# Molecular recognition of ClpS by a helical minibinder

The target was ClpS, the ATP-dependent Clp protease adapter protein of Candidatus Nitrosoglobus terrae.

Target sequence: MGWLMGKLYPDEGNKDIFAIGVAKPKIKPPSMYKVVMLNDDYTPMEFVVKILQTFFAMNLEQATRIMWQVHIEGQGICGVFTYEIAETKMAQVNEYSVNNQHPLKCILEKA

Starting minibinder, 89 residues: SEEKKREYLEFGLKFFEMMLKERGAKRVSAELVKSFLETSEMAFKQLPPDMLIEFLERLLEKFGDKMSEEDIEEVVNAIKKLIEEAKKQ

A model of the two together, with the target as the first chain:
């Protein structure tokens, strides 16, 4: 117990320096982004379901619910991700849609 | 609008047929129809009673020979429930 006598002394003066050197700064959680699919009057609903299954790993039941939401409410949330992942998902959908000559697109929205 | 509700009915029938083909289903069970109605609830809850009856009639016309009498009765009862809900709106 002799080596514990340093802890019994009042520790003044340099606590702030040691705390700064060892204390962890406040860690901000990463900002999350919604990938939002926008409705249009031209893209077939079957294509919408395929996109949701392919790029968002939805089963048929989940994709059908989101497809109806997009069609009826004008938009639907496909998923929530970190910025880099959300941007990649948006780009994949938008590029795939253009390559298949559909105006379907996604946008990002900060969650 | 009445035109949008007609669209929901037409697409609902088309999508159900596509779902059967993708599964390779040779029979149509009441459970499959009920599952479809549940996943399409946002659209079907907006249909007036006459369009819900039309959905049932066209479903049975096209697929009734692939359904048992018990399955047909279960589907009829499920549609009746939706009709009662539509009358409360």
């Amino acid at each position: 117990m002799g080596w514990l006598m340093g802890k019994l002394y009042p520790d003044e003066g340099n606590k702030d320096i040691f705390a700064i050197g060892v204390a962890k700064p406040k860690i901000k959680p990463p900002s999350m982004y919604k990938v939002v699919m926008l409705n249009d009057d031209y893209t077939p609903m079957e294509f919408v379901v395929k996109i949701l299954q392919t790029f968002f790993a939805m089963n048929l039941e989940q994709a059908t619910r989101i497809m109806w939401q997009v069609h009826i409410e004008g938009q639907g949330i496909c998923g929530v991700f970190t910025y880099e992942i959300a941007e990649t998902k948006m780009a994949q959908v938008n590029e795939y849609s253009v390559n298949n000559q559909h105006p379907l697109k996604c946008i990002l929205e900060k969650a | 609008s009445e035109e949008k509700k007609r669209e929901y009915l037409e697409f609902g029938l088309k999508f159900f047929e596509m779902m059967l083909k993708e599964r390779g289903a040779k029979r149509v069970s009441a459970e499959l129809v009920k599952s479809f109605l549940e996943t399409s609830e946002m659209a079907f809850k907006q249909l007036p009673p006459d369009m819900l009856i039309e959905f049932l009639e066209r479903l049975l016309e096209k697929f009734g020979d692939k359904m048992s009498e018990e399955d047909i009765e279960e589907v009829v009862n499920a549609i009746k429930k939706l009709i009662e809900e539509a009358k409360k709106q």

The site on ClpS was largely helical, combining the hydrophobic M45, V49, L60, W68 and I72 with polar and charged residues such as E46, E61, T64, R65 and H71. The binder faced it with its first two helices. Structures and binding effects alike were computed by modelling the complex and assessing its interface, and none was measured. Each round tested substitutions in the binder against the best design so far, called the reference.

## 1. A43S/Q46E

The A43S/Q46E pair, in helix 2, caused a large decrease in predicted affinity. In the starting binder, A43 lay against target W68 and Q46 grazed target I72, whereas the variant could not be placed reliably. A hydroxyl beside the indole and a charge beside the isoleucine may both have been costly to strip of water. The starting design remained the reference.

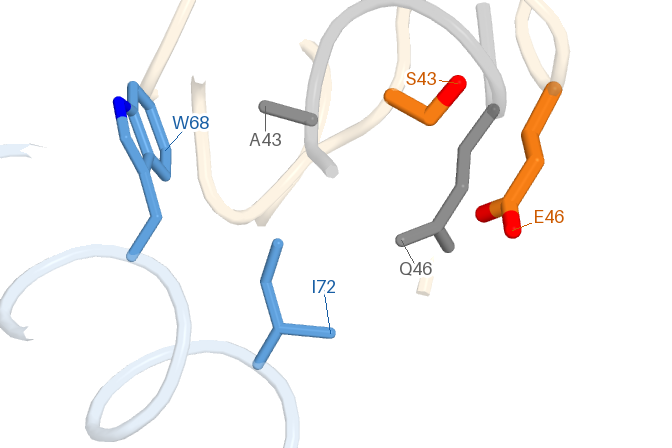
A43S/Q46E is overlaid on the earlier design's pose near target W68 and I72, with old side chains gray, new ones orange and target residues blue. In every panel, a dashed line is a polar contact in that particular model; only those that persist from model to model count as bonds in the text.

## 2. G12A/M42L

With G12A/M42L, predicted affinity increased greatly, and both substitutions were carried forward. In helix 2, L42 kept the methionine's contacts with target Q69 and E73 and also reached W68. Binder Y8, F15 and Q46 gained packing against target M45, L60 and I72, respectively. Position 12 only brushed target W68 before and after, but alanine may have steadied helix 1 while the branched leucine improved the fit. Their contributions were not separated.

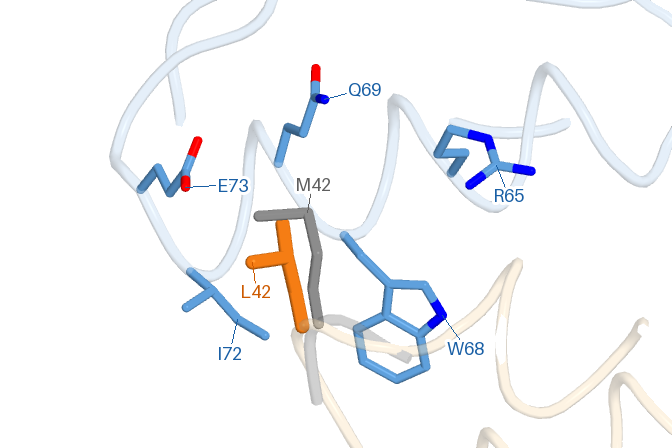
M42L is shown with target R65, W68, Q69, I72 and E73.

## 3. S40R/A43V

S40R/A43V sharply decreased predicted affinity and was dropped. Both small helix 2 residues had rested on target W68, with S40 also forming a hydrogen bond to it. No dependable binding mode emerged for the variant. Larger side chains probably crowded the indole, and the arginine may also have been repelled by target R65.

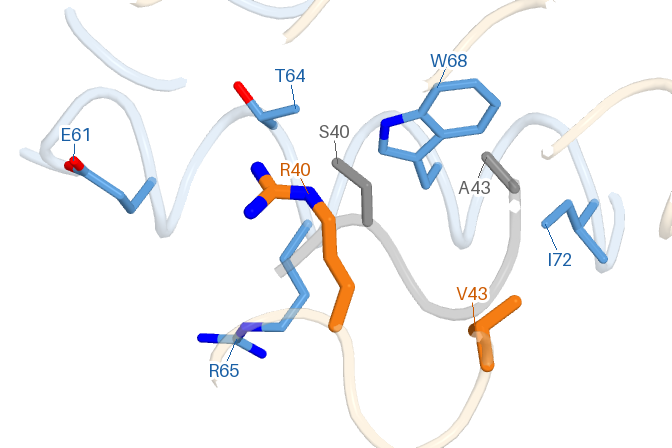
S40R/A43V is shown with target E61, T64, R65, W68 and I72.

## 4. F15Y/E38D

After F15Y/E38D, predicted affinity decreased, so the reference stood. In helix 1, F15 had contacted target V49, L60, T64 and M67. Tyrosine hydrogen-bonded to target T64 and reached M45 but gave up L60 and M67, while binder Y8 lost its packing against target M45 and W68. In helix 2, D38 gained a salt bridge and a backbone hydrogen bond with target R65. The new polar bonds apparently did not compensate for the rearranged hydrophobic packing.

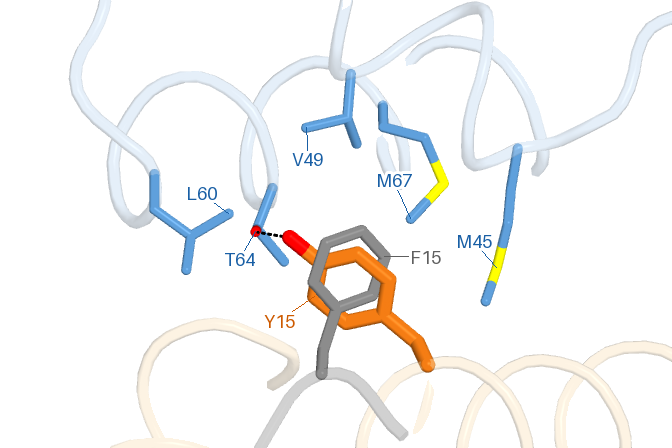
F15Y is shown among target M45, V49, L60, T64 and M67.

## 5. Y8E/E38R

Y8E/E38R left predicted affinity essentially unchanged and was not adopted. In helix 1, E8 lost the tyrosine's contacts with target M45 and I72, but stayed against W68 and H71 and hydrogen-bonded to the latter. Binder K4 also engaged target H71, and binder R38 made a backbone hydrogen bond with target R65. These gains may have offset the loss of the aromatic ring.

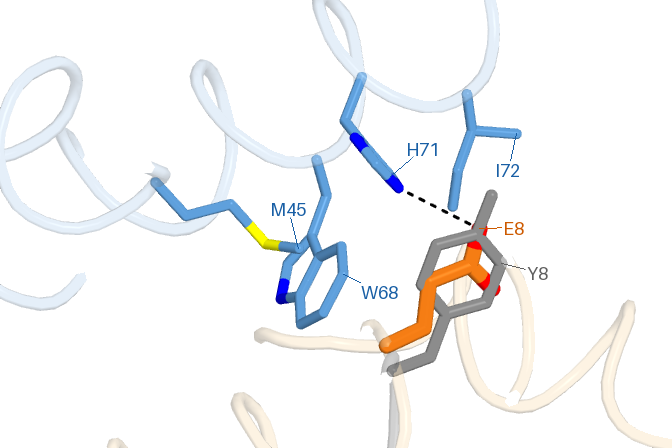
Y8E is shown beside target M45, W68, H71 and I72.

## 6. M18L/R23Y

The helix 1 pair M18L/R23Y decreased predicted affinity and was set aside. M18 had packed against target L60, which the shorter leucine scarcely reached. Y23 made packing and a hydrogen bond with target E61, where the reference's arginine had made only slight contact. Binder L42 also lost target W68, so diminished nonpolar contact may have outweighed the tyrosine's gains.

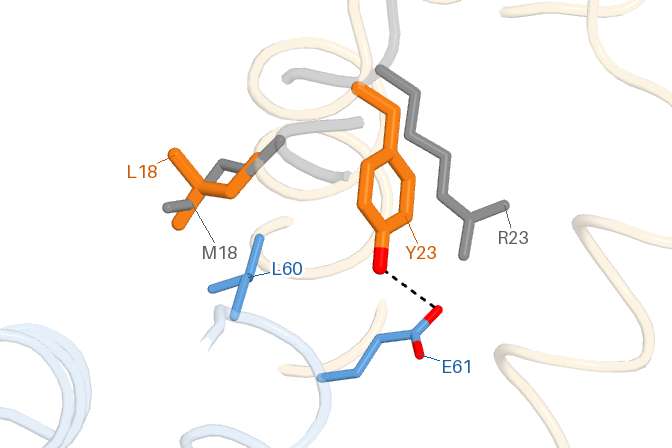
M18L/R23Y is shown with target L60 and E61.

## 7. F11Y/E22Y

F11Y/E22Y brought a steep decrease in predicted affinity, and neither substitution was kept. In helix 1, F11 had nestled among target M45, E46, M67 and W68, while E22 lay against target L60. The variant's placement was uncertain. Burying a hydroxyl in the largely nonpolar pocket was a plausible cause, although the new ring at position 22 could also have interfered.

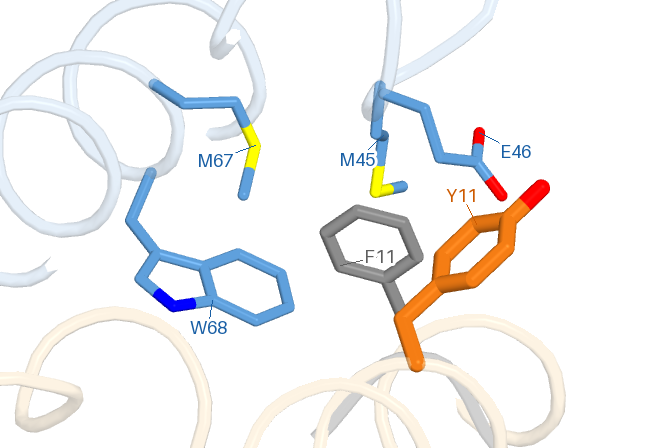
F11Y is overlaid on the earlier design's pose, with target M45, E46, M67 and W68.

## 8. K14Q/L42H

When K14Q/L42H was introduced, predicted affinity decreased greatly, and the reference was retained. Binder K14 had formed a salt bridge with target E46, and binder L42 had covered target W68, Q69 and E73. The variant gave no trustworthy complex. It had lost a complementary charge on one helix and gained a polar ring at a packing position on the other, and either change could have been responsible.

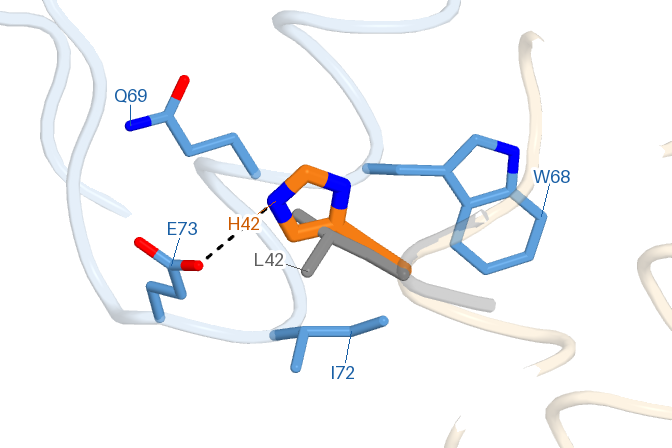
L42H is shown with target W68, Q69, I72 and E73.

## 9. K4L/K14R

K4L/K14R, in helix 1, led to a decrease in predicted affinity and was discarded. K4 had lightly touched target D41 and H71, whereas leucine found no lasting partner. R14 preserved the salt bridge to target E46 but not the lysine's packing against it, and binder Q46 lost target I72. Conserving the charge at position 14 thus did not conserve all its contacts, though either substitution might explain the result.

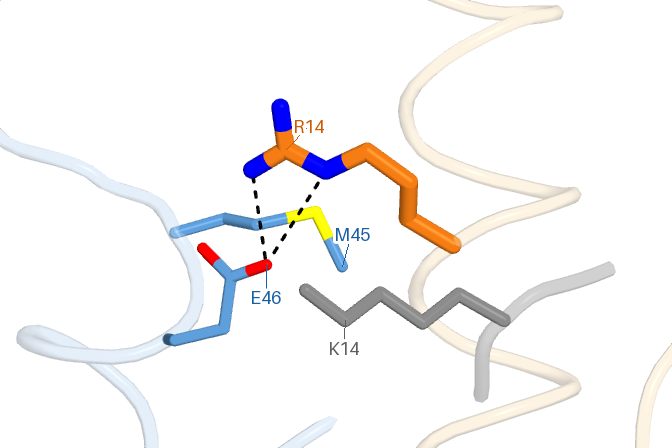
K14R is shown beside target M45 and E46.

## 10. E38D/S40N

E38D/S40N increased predicted affinity, and this helix 2 variant became the reference. Where E38 had only skimmed target R65, D38 formed a salt bridge and a backbone hydrogen bond. N40 retained the serine's hydrogen bond and packing with target W68, suggesting that a compact amide suited the indole. Binder K14 lost its packing against target E46. The salt bridge was the visible gain, but this round did not isolate its effect.

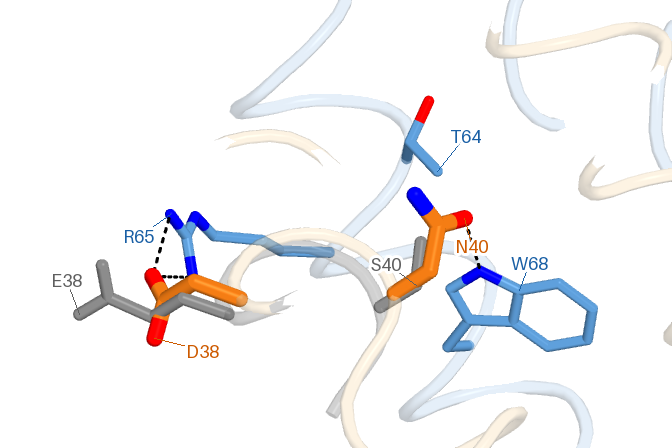
E38D/S40N is shown with target T64, R65 and W68.

## 11. D38E/A78V

With D38E/A78V, predicted affinity held about level, and the reference stayed in place. Restoring glutamate removed both bonds to target R65, while position 78, in helix 4, had no persistent target contact as either residue. Unless valine compensated indirectly, the salt bridge was worth little, which pointed tentatively to N40 as the source of the preceding gain.

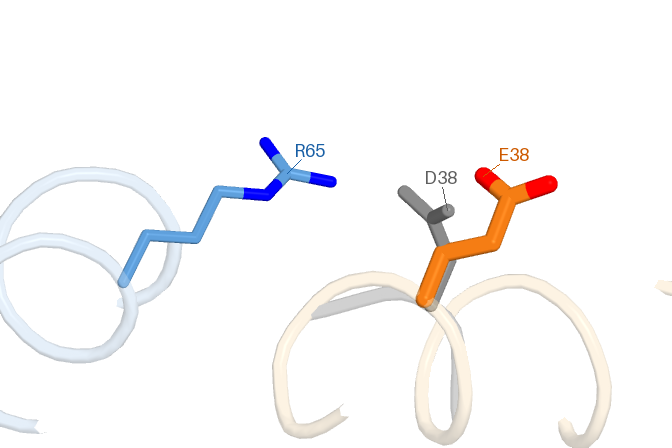
D38E is shown beside target R65.

## 12. F11W/D38E

F11W/D38E produced a large decrease in predicted affinity and was rejected. Binder F11 had occupied the pocket formed by target M45, E46, M67 and W68, and binder D38 had paired with target R65. The variant had no well-defined position on ClpS. Because D38E had just been tolerated, tryptophan was the likelier cause, its double ring probably too large for the pocket.

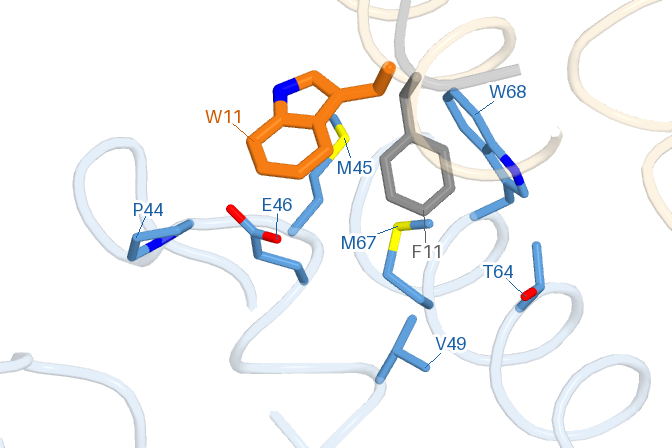
F11W is shown among target P44, M45, E46, V49, T64, M67 and W68.

## 13. L37F/K62R

Following L37F/K62R, predicted affinity increased, and both substitutions entered the reference. Neither position 37 in helix 2 nor position 62 in helix 3 consistently touched ClpS, before or after. Binder D38 even lost its bonds to target R65, and binder N40 its packing against target W68. The contacts did not explain the improvement, though an effect on the binder's own fold was possible.

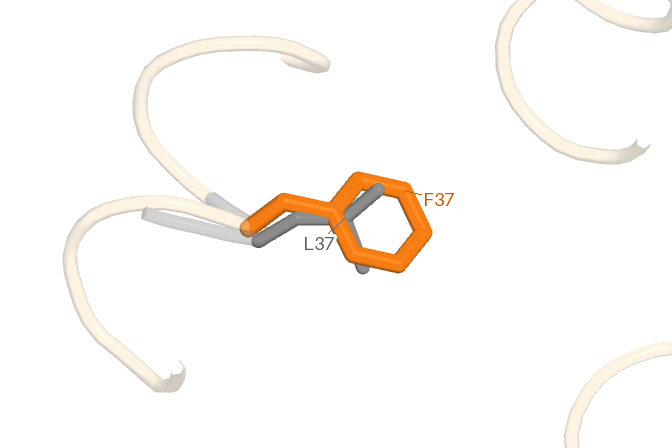
L37F is shown, with no target residue close enough to be drawn.

## 14. K4Q/M18I

The K4Q/M18I variant showed decreased predicted affinity and went no further. In this reference, binder K4 formed a salt bridge with D41 in a target loop, a contact that neutral glutamine lost. I18, like the earlier leucine, barely reached target L60. Positive charge at position 4 and methionine's length at position 18 both seemed useful, though neither was tested alone.

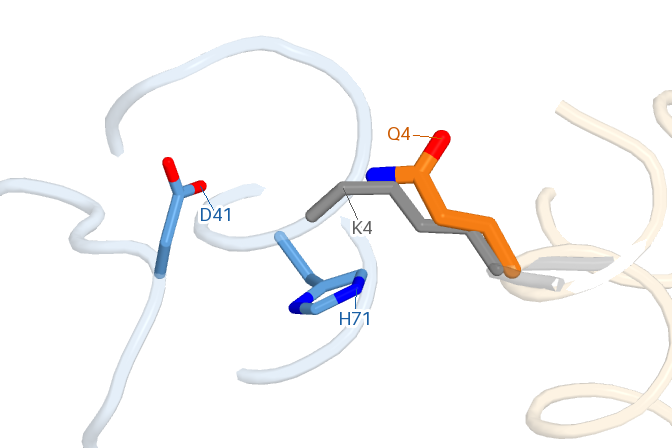
K4Q is shown with target D41 and H71.

## 15. F11W/T39M

Combining F11W/T39M decreased predicted affinity severely, leaving the reference unchanged. F11 had filled its pocket beside target M45 and W68, while T39, in helix 2, had packed against target E61 and T64 and hydrogen-bonded to R65. No credible arrangement was found for the variant. A second loss with tryptophan supported a size limit at position 11, but left the effect of M39 unresolved.

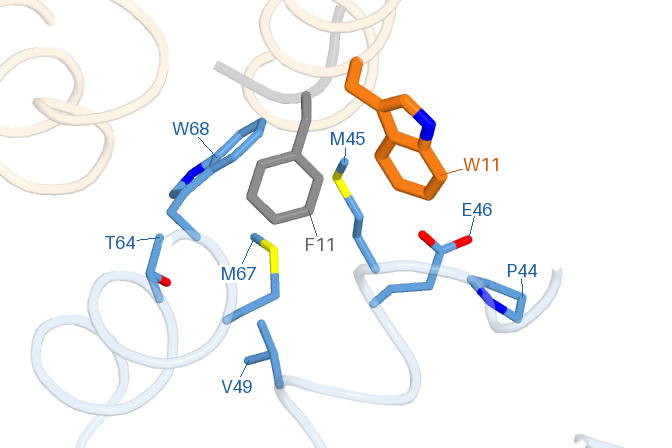
F11W is shown with target P44, M45, E46, V49, T64, M67 and W68.

## 16. E7K/F15V

E7K/F15V, in helix 1, gave an increase in predicted affinity and was adopted. F15 had contacted target L60, E61 and T64, of which valine kept only T64. However, binder F11 now reached target V49, and binder M19 reached target E61, suggesting that the smaller side chain let its neighbours settle closer. Position 7 merely grazed target M45 in both designs, although its charge reversal might have complemented target D41 and E46 at a distance.

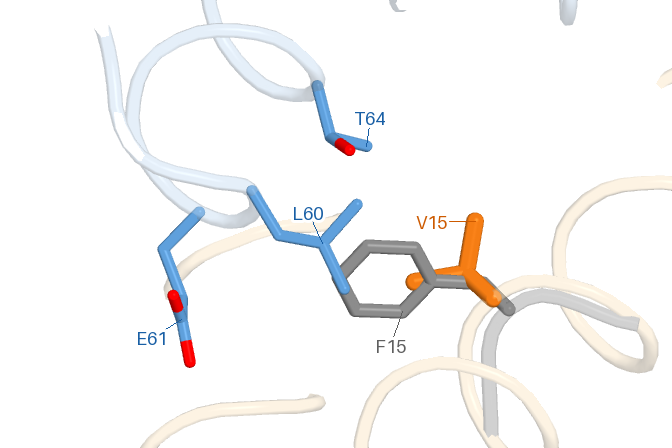
F15V is shown beside target L60, E61 and T64.

## 17. F11N/N40L

With F11N/N40L, predicted affinity decreased sharply, and the pair was not retained. Binder F11 had packed among target M45, E46, V49, M67 and W68, and binder N40 had hydrogen-bonded to that tryptophan. The modelled complex was too uncertain to yield new contacts. Asparagine presumably underfilled the hydrophobic pocket, while the leucine side chain could offer no hydrogen bond.

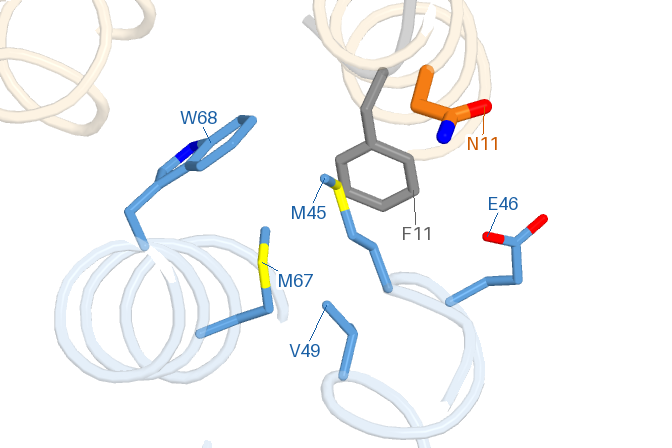
F11N is overlaid on the earlier design's pose, with target M45, E46, V49, M67 and W68.

## What ClpS wanted from a binder

The best design came from round 16 and carried E7K/G12A/F15V/L37F/E38D/S40N/M42L/K62R. Its interface was modelled with confidence, and its predicted affinity was far above that of the starting design.

Final sequence: SEEKKRKYLEFALKVFEMMLKERGAKRVSAELVKSFFDTNELAFKQLPPDMLIEFLERLLERFGDKMSEEDIEEVVNAIKKLIEEAKKQ

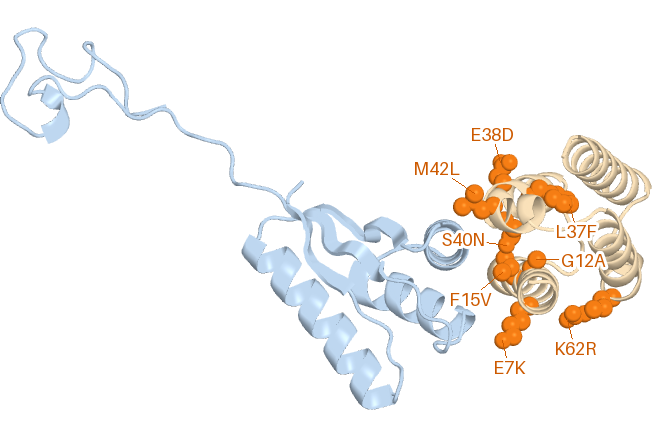
The whole final complex is shown with the target pale blue, the binder pale orange and side chains that differ from the start as orange spheres.

The predictions favored a binder that filled the hydrophobic pocket and surrounded target W68, although paired substitutions made each positional preference an inference. Phenylalanine suited the pocket at binder position 11, where every variant with a larger or more polar residue fared far worse. Against the target's indole, helix 2 did best with a compact hydrogen-bonding residue at 40, leucine at 42 and alanine at 43.

Around this centre, the favored binder had alanine at 12, a modest hydrophobic residue at 15 and a long, flexible methionine at 18 reaching target L60. Lysines at 4 and 14 complemented target D41 and E46, whereas binder positions 8 and 38 appeared more tolerant. The predictions argued against bulk at 40 or 43, polar replacements at 42 or 43, and extra hydrogen bonds gained at the expense of central hydrophobic packing.